Engineer: The target is an Asp23/Gls24 family envelope stress response protein from Myxococcota, or possibly one domain of it.

Target sequence: MSPTDKRRLQGLRALLQDVVEHGSTAVERVHRTTADRTFAVLEAIPPVAGVAKVARDVHGAVLTGVYGSIRQVNRAVGEVLTAVIEESTKPSRE

Starting minibinder: SEIEEALELIEEYEKIIVETIDLAIEFVEESGLSDEAKKIIKANLLAAKDAFKEFVEFVKIELKILEYLVSSLSS

The predicted pose of the binder on its target:
Amino acid sequence: MSPTDKRRLQGLRALLQDVVEHGSTAVERVHRTTADRTFAVLEAIPPVAGVAKVARDVHGAVLTGVYGSIRQVNRAVGEVLTAVIEESTKPSRE
Amino acid sequence: SEIEEALELIEEYEKIIVETIDLAIEFVEESGLSDEAKKIIKANLLAAKDAFKEFVEFVKIELKILEYLVSSLSS
């Protein structure tokens, strides 16, 4: 309804998008760094070194895809919310 | 341990994201949006929150499994 309320909703939507965008990136960095260090330990153990190297590479590719998808979904949701908020306050007359 | 520190950081980030989603839900509920728009937006925010929490649980389980393997094979 009010232009002030619309501005507050769009501000909150932008904040939510930023928190999810940067928060998921921070989680990804912690996840990837911790896993890579663990894989490096496993790679130093002869019976499992070969499998560990392959697992590390596959895991890294999966991480990139999953966290990237989270951010893409976040962006798409943000676009839908922007449109809904704008439409809800758009005058219907001339 | 380093894995325990990583889990604590991940939980801290999860908490911030979940709390921000909860505030957004509350703000939408108090807004001047139509009942239909509120319903759609809240449903999507709730689904996103639940999906994110489930994903974080899988990340924690994965890191604990890796820690177990390192412990078992390095000892």
């Amino acid at each position: 309804m009010s232009p002030t309320d619309k501005r507050r909703l769009q501000g909150l939507r932008a904040l939510l998008q930023d928190v999810v965008e940067h928060g998921s990136t921070a989680v990804e960095r912690v996840h990837r760094t911790t896993a890579d260090r663990t894989f490096a330990v496993l790679e130093a153990i002869p019976p499992v070194a070969g499998v560990a190297k392959v697992a590390r590479d596959v895991h890294g590719a999966v991480l990139t895809g999953v966290y990237g998808s989270i951010r893409q979904v976040n962006r798409a949701v943000g676009e839908v919310l922007t449109a809904v908020i704008e439409e809800s306050t758009k005058p219907s007359r001339e | 341990s380093e894995i325990e520190e990583a889990l604590e950081l991940i939980e801290e980030y999860e908490k911030i994201i979940v709390e921000t989603i909860d505030l957004a839900i509350e703000f939408v509920e108090e807004s001047g949006l139509s009942d239909e728009a509120k319903k759609i937006i809240k449903a999507n925010l709730l689904a996103a929150k639940d999906a994110f929490k489930e994903f974080v649980e899988f990340v924690k389980i994965e890191l604990k499994i890796l820690e177990y393997l390192v412990s078992s094979l390095s000892s």

Analyst: The structures are all computed, so every effect on binding is a prediction rather than a measurement.

Engineer: F55, in the binder's second helix, rests against the target's V66, Y67 and I70. Can you tell me whether F55L damages the interface?

Analyst: Yes, predicted binding suffers, and the mutant has no reliable placement on the target. Leucine may cover this hydrophobic patch less fully than the ring does.

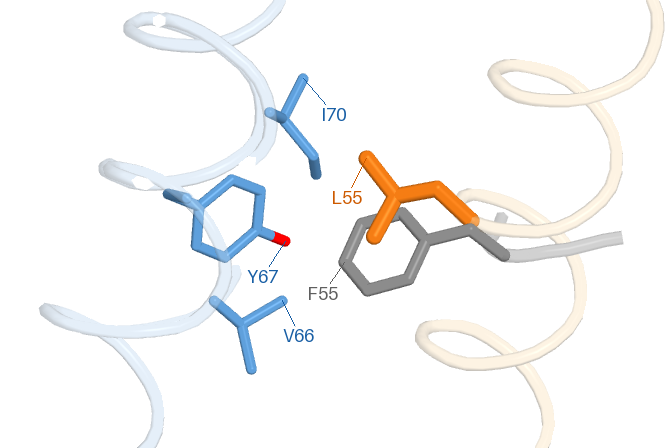
F55L beside target V66, Y67 and I70, with the old side chain gray, the new one orange and target residues blue. The close-ups each come from a single predicted structure, whose polar contacts are dashed; a bond that most other predictions lack is treated as absent in the text.

Engineer: The binder's E2, just before its first helix, forms a salt bridge with the target's R37. Good or bad for binding: E2L?

Analyst: Very bad, by prediction, with no dependable bound arrangement. Leucine cannot pair with arginine, so losing the charge is the likely cause.

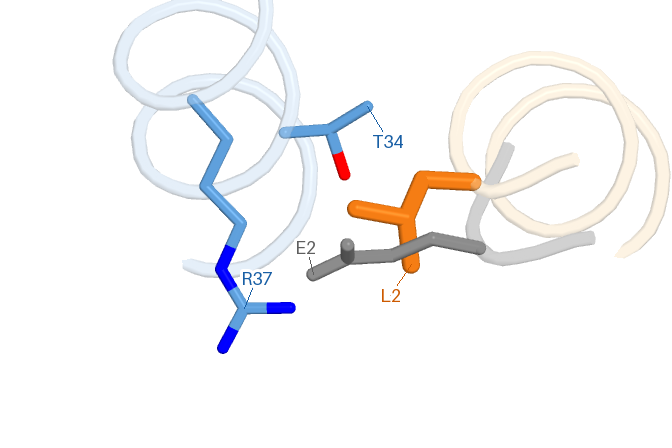
E2L with target T34 and R37.

Engineer: E62, in the binder's second helix, lies against the target's H31 and H59 and hydrogen-bonds to both. Would E62K strengthen the grip?

Analyst: No, the modelled grip weakens sharply, and the binder's position becomes uncertain. Lysine is long, positive and unable to accept hydrogen bonds, which probably suits these histidines poorly.

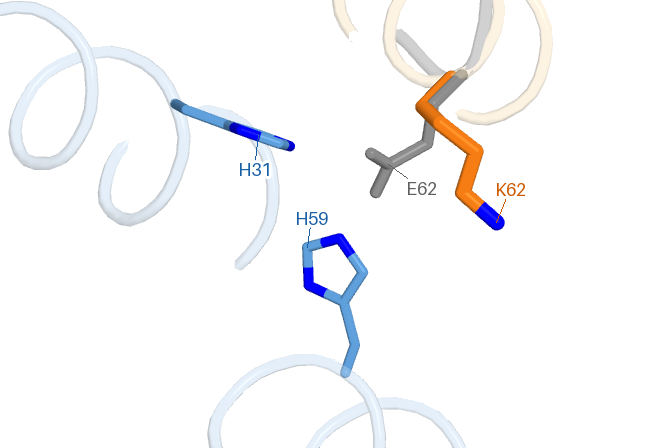
E62K, overlaid on the earlier design's pose, with target H31 and H59.

Engineer: The binder's I21, in the first helix, only grazes the target's L16. Is the I21L mutant going to bind worse?

Analyst: Yes, it is predicted to bind worse, with no convincing placement. So faint a contact doesn't explain that, though moving the side chain's branch might disturb the binder's own packing.

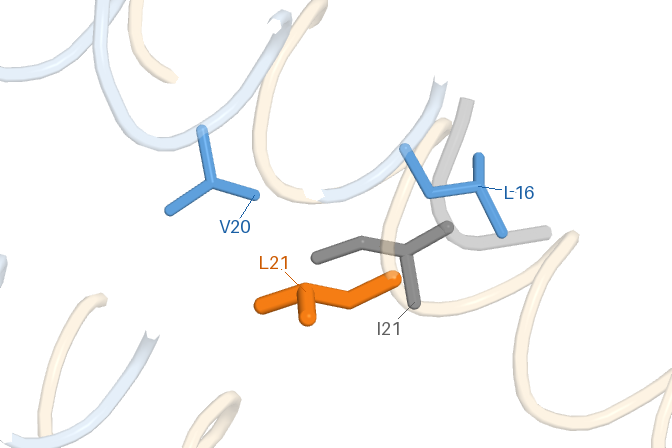
I21L with target L16 and V20.

Engineer: Next come E2Y, L45M and S74D together. Binder E2 pairs with target R37, while in the second helix L45 brushes target L16, and S74 brushes target V41 and I45. Is binding diminished?

Analyst: Yes, predicted binding is diminished, and the new contacts can't be trusted. Giving up the salt bridge may contribute, as may putting aspartate near hydrophobic residues, but the mutations can't be judged separately.

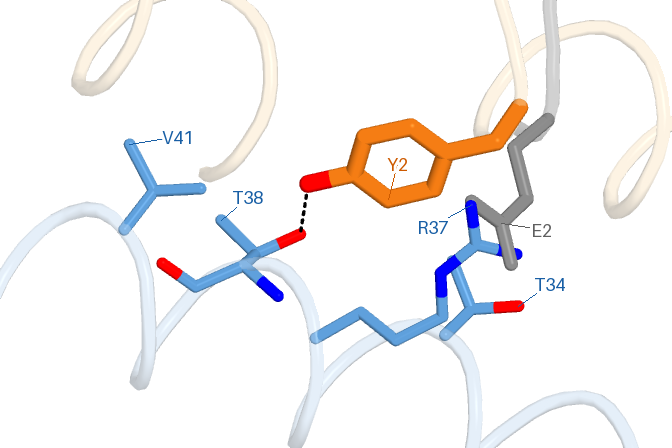
E2Y with target T34, R37, T38 and V41.

Engineer: I16, in the binder's first helix, makes only slight contact with the target's V19. True or false: I16F would cost some binding.

Analyst: True, and the computed loss is large, leaving no clear docking position. The old contact offers little explanation, although the bulkier ring may be hard to accommodate.

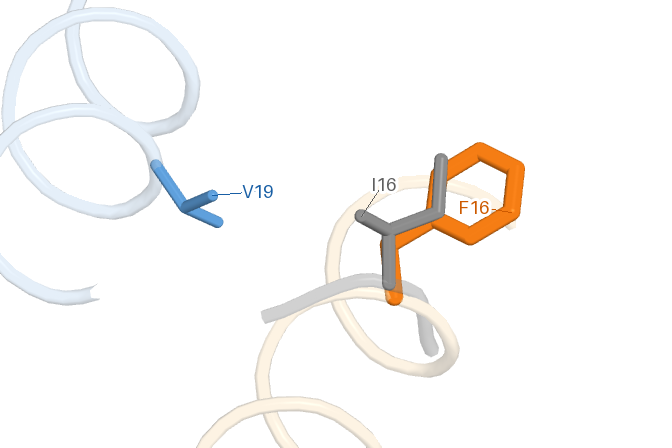
I16F, overlaid on the earlier design's pose, with target V19.

Engineer: V28, late in the binder's first helix, just reaches the target's L9. Does V28A damage the interface?

Analyst: Yes, binding is expected to suffer, and the modelled complex is unreliable. That marginal contact hardly accounts for it; perhaps valine helps support the binder's fold. The starting sequence remains the best design so far.

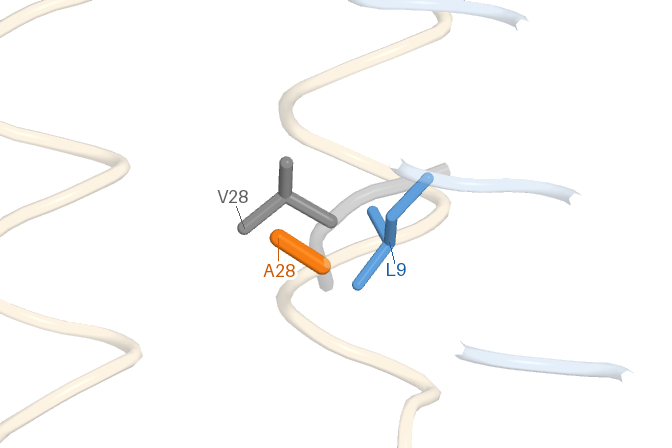
V28A with target L9.

Engineer: Back to the binder's E62, hydrogen-bonded to target H31 and H59. Good or bad for binding: E62D?

Analyst: Good, according to the prediction, so E62D is carried forward. Aspartate still touches and hydrogen-bonds to both histidines. With the partners unchanged, I infer that the shorter, less flexible acid fits the space better.

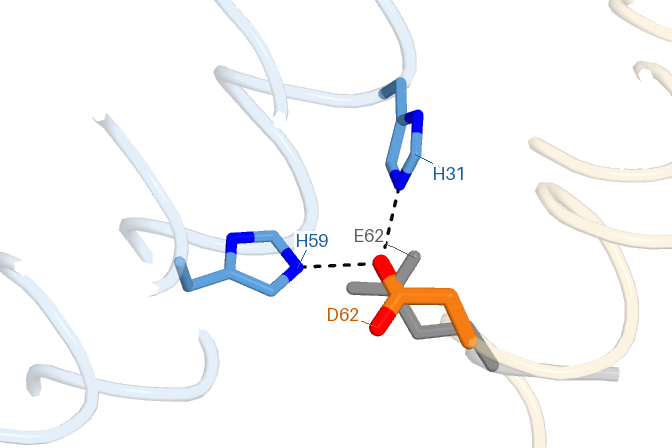
E62D with target H31 and H59.

Engineer: F27, in the binder's first helix, lies against the target's R8, L9 and L12. Would F27E strengthen the grip?

Analyst: Yes, it strengthens predicted binding and joins E62D in the best design so far. Glutamate gives up target L9, keeps L12 and forms a salt bridge with R8, while the binder's L23 also comes against target L12. The charge pair plausibly outweighs the lost ring, with glutamate's carbon stem preserving some packing.

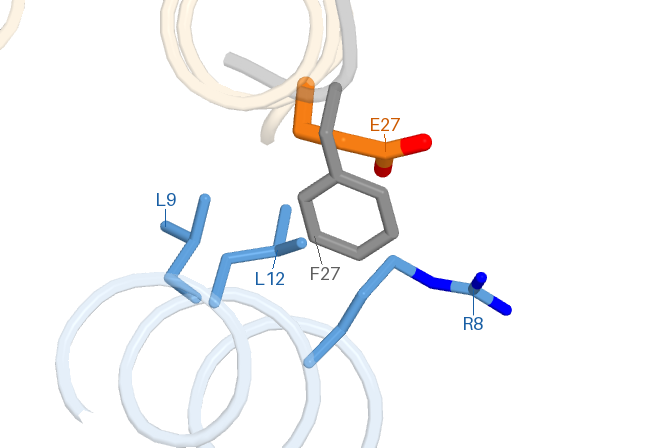
F27E with target R8, L9 and L12.

Engineer: Now Y13R, L33V and D62V together. Binder Y13, in the first helix, hydrogen-bonds to the target backbone at V19, V20 and S24 and touches V19, G23, S24 and V27. Binder L33, in the connecting loop, meets target M1 and L9, and D62 holds the histidines. Is this mutant going to bind worse?

Analyst: Yes, far worse in the prediction, with no trustworthy placement. It removes an aromatic ring, shortens a hydrophobic side chain and discards the histidines' hydrogen-bond partner. Any of these could be responsible.

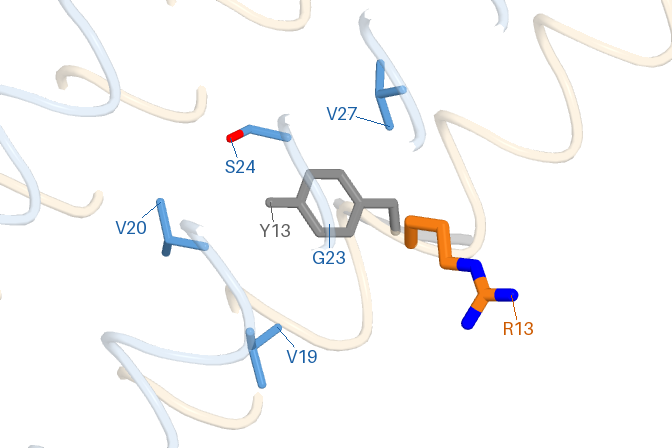
Y13R, overlaid on the earlier design's pose, with target V19, V20, G23, S24 and V27.

Engineer: The binder's D62 still bonds to target H31 and H59. Is binding diminished in the D62E mutant, with F27E now present?

Analyst: Yes, predicted binding is greatly diminished. Glutamate keeps its contacts with both histidines, but the binder's distant I41 loses target V84. The contacts don't explain so large a drop, though the extra carbon might shift how the helix sits.

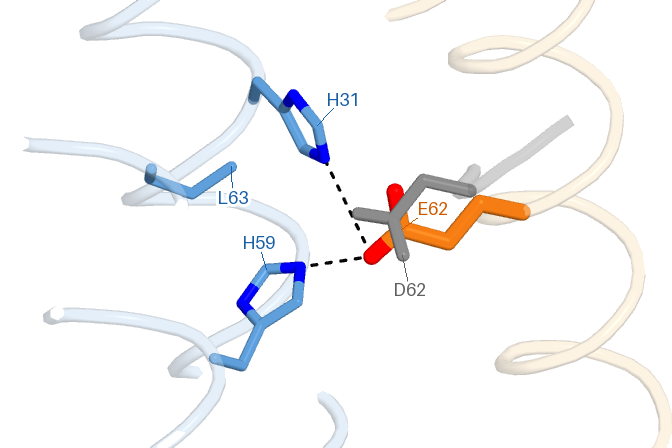
D62E with target H31, H59 and L63.

Engineer: Take the same aspartate, against the same histidines. True or false: D62Y would cost some binding.

Analyst: True, much of the predicted binding is lost, and no bound arrangement is credible. Tyrosine can hydrogen-bond, but it is bulky and uncharged, and this site appears to prefer a compact acid.

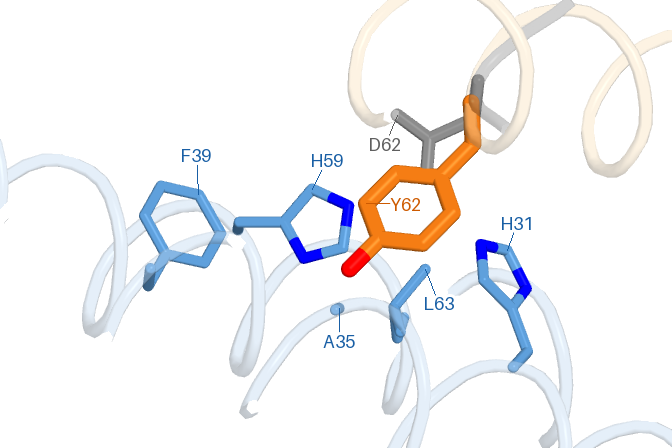
D62Y, overlaid on the earlier design's pose, with target H31, A35, F39, H59 and L63.

Engineer: The binder's F55 covers target V66, Y67 and I70. Can you tell me whether F55P damages the interface?

Analyst: Yes, modelled binding suffers badly. Proline retains only target I70. Elsewhere, binder A6 gains target V30 and binder V59 gains target Y67, but binder I17 loses target V19. Binder L66 trades packing on target F39 for a backbone hydrogen bond to T38. Proline covers little surface and lacks the amide hydrogen a helix needs, so distortion may explain these scattered shifts.

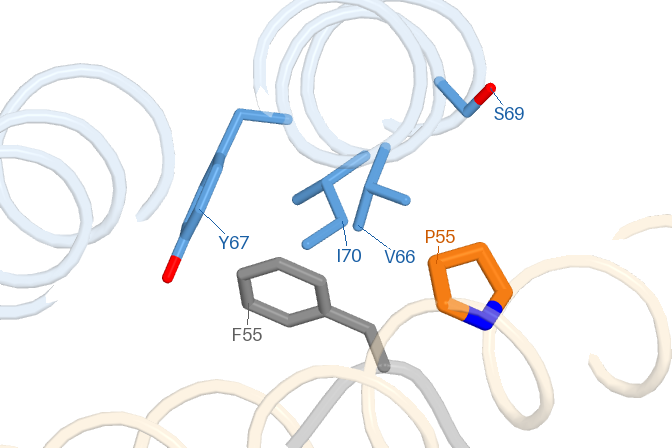
F55P with target V66, Y67, S69 and I70.

Engineer: A6, early in the binder's first helix, is scarcely in contact with the target's V30 and T34. Good or bad for binding: A6E?

Analyst: Good, as computed, and it joins E62D and F27E. Glutamate lies against target V30 and hydrogen-bonds to T34, although the binder's I3 loses T34. The longer side chain seems to reach surface that alanine leaves unused.

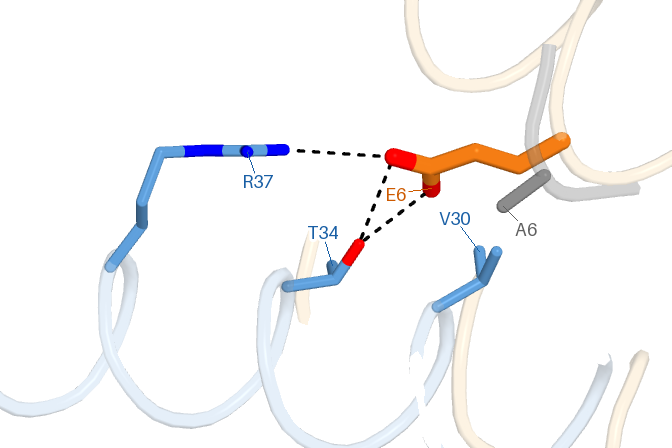
A6E with target V30, T34 and R37.

Engineer: In the binder's second helix, A48 touches target V77, F55 touches V66, Y67 and I70, and L69 touches T38. Would A48L, F55L and L69I together strengthen the grip?

Analyst: Yes, the predicted grip strengthens, and all three enter the best design so far. Binder L48 reaches target V20, V73, N74 and V77, L55 keeps Y67 and I70, and I69 meets L42. In the first helix, binder I3 and E6 now lie against target T34, and binder L9 against V30. However, E6 loses its hydrogen bond, and binder I10 and Y13 lose target V27 and G23, respectively.

Filling a hydrophobic gap at position 48 is a plausible reason, but no mutant isolates it. F55L fared worse alone in the starting design, so its effect may be offset here or depend on its surroundings.

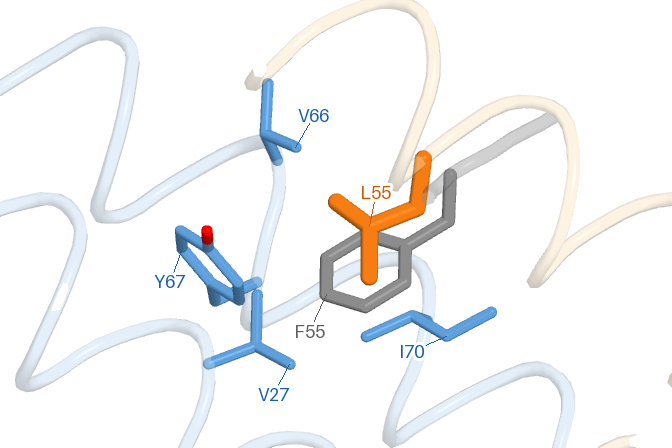
F55L with target V27, V66, Y67 and I70.

Engineer: The binder's new I69 leans on the target's L42. Is the I69T mutant going to bind worse?

Analyst: No, it is predicted to bind about equally, and isoleucine stays. Threonine also touches target L42, probably because it has a similar branched shape and a methyl group to offer.

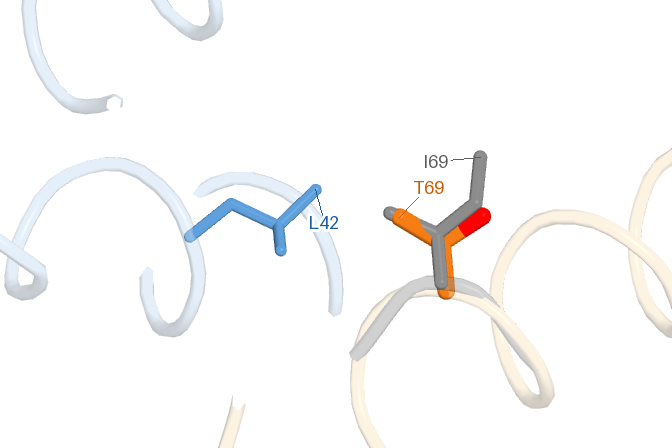
I69T with target L42.

Engineer: In the best design so far, binder E2 is only in fleeting reach of target R37. Is binding diminished in the E2D mutant?

Analyst: No, predicted binding is essentially undiminished, and E2 stays. Aspartate likewise only grazes R37. It keeps the negative charge, and binder E6 now supplies the salt bridge to that arginine, which may make length at position 2 unimportant.

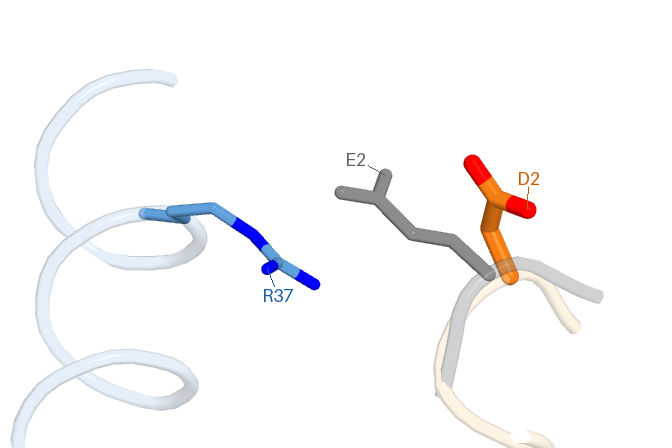
E2D with target R37.

Engineer: Which design is best overall?

Analyst: The one carrying A6E, F27E, A48L, F55L, E62D and L69I. It is predicted to bind far better than the start, with a confidently modelled interface.

Final sequence: SEIEEELELIEEYEKIIVETIDLAIEEVEESGLSDEAKKIIKANLLALKDAFKELVEFVKIDLKILEYIVSSLSS

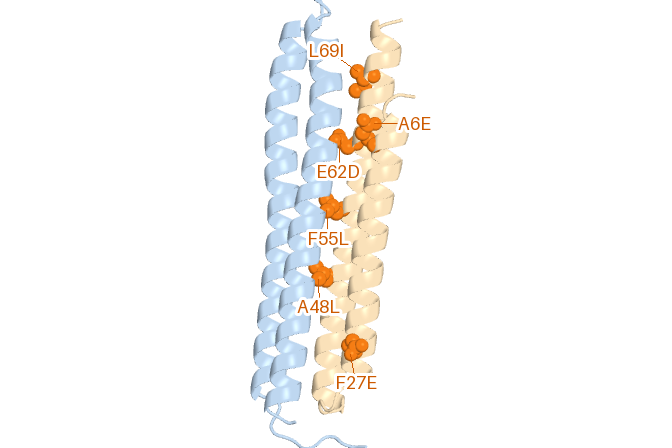
The final complex, with the target pale blue, the binder pale orange and side chains that differ from the start as orange spheres.

Engineer: What does this target want from a binder?

Analyst: The predictions favor two helices presenting a long hydrophobic face, with acids at particular polar sites. On the binder's first helix, I10, Y13, I17 and T20 cover the target between L16 and V30. On the second, I41, L48, F52 and L55 meet the stretch from target Y67 to V84, while L63, L66 and V70 follow H31 to L42. Leucine at 48 is favored as part of a combination, position 55 accommodates phenylalanine or leucine depending on context, and position 69 takes isoleucine or threonine.

The clearest preference is aspartate at binder position 62, against target H31 and H59. Glutamate is favored at 27 for target R8, and at 6 for target V30, T34 and R37. Either acid serves at position 2 in the final design.

The predictions argue against lysine, tyrosine or even glutamate at 62, proline at 55, and leucine at 2 while that position supplies the salt bridge. They also discourage I16F, I21L and V28A, a reminder that a residue making little contact with the target is not necessarily free to change.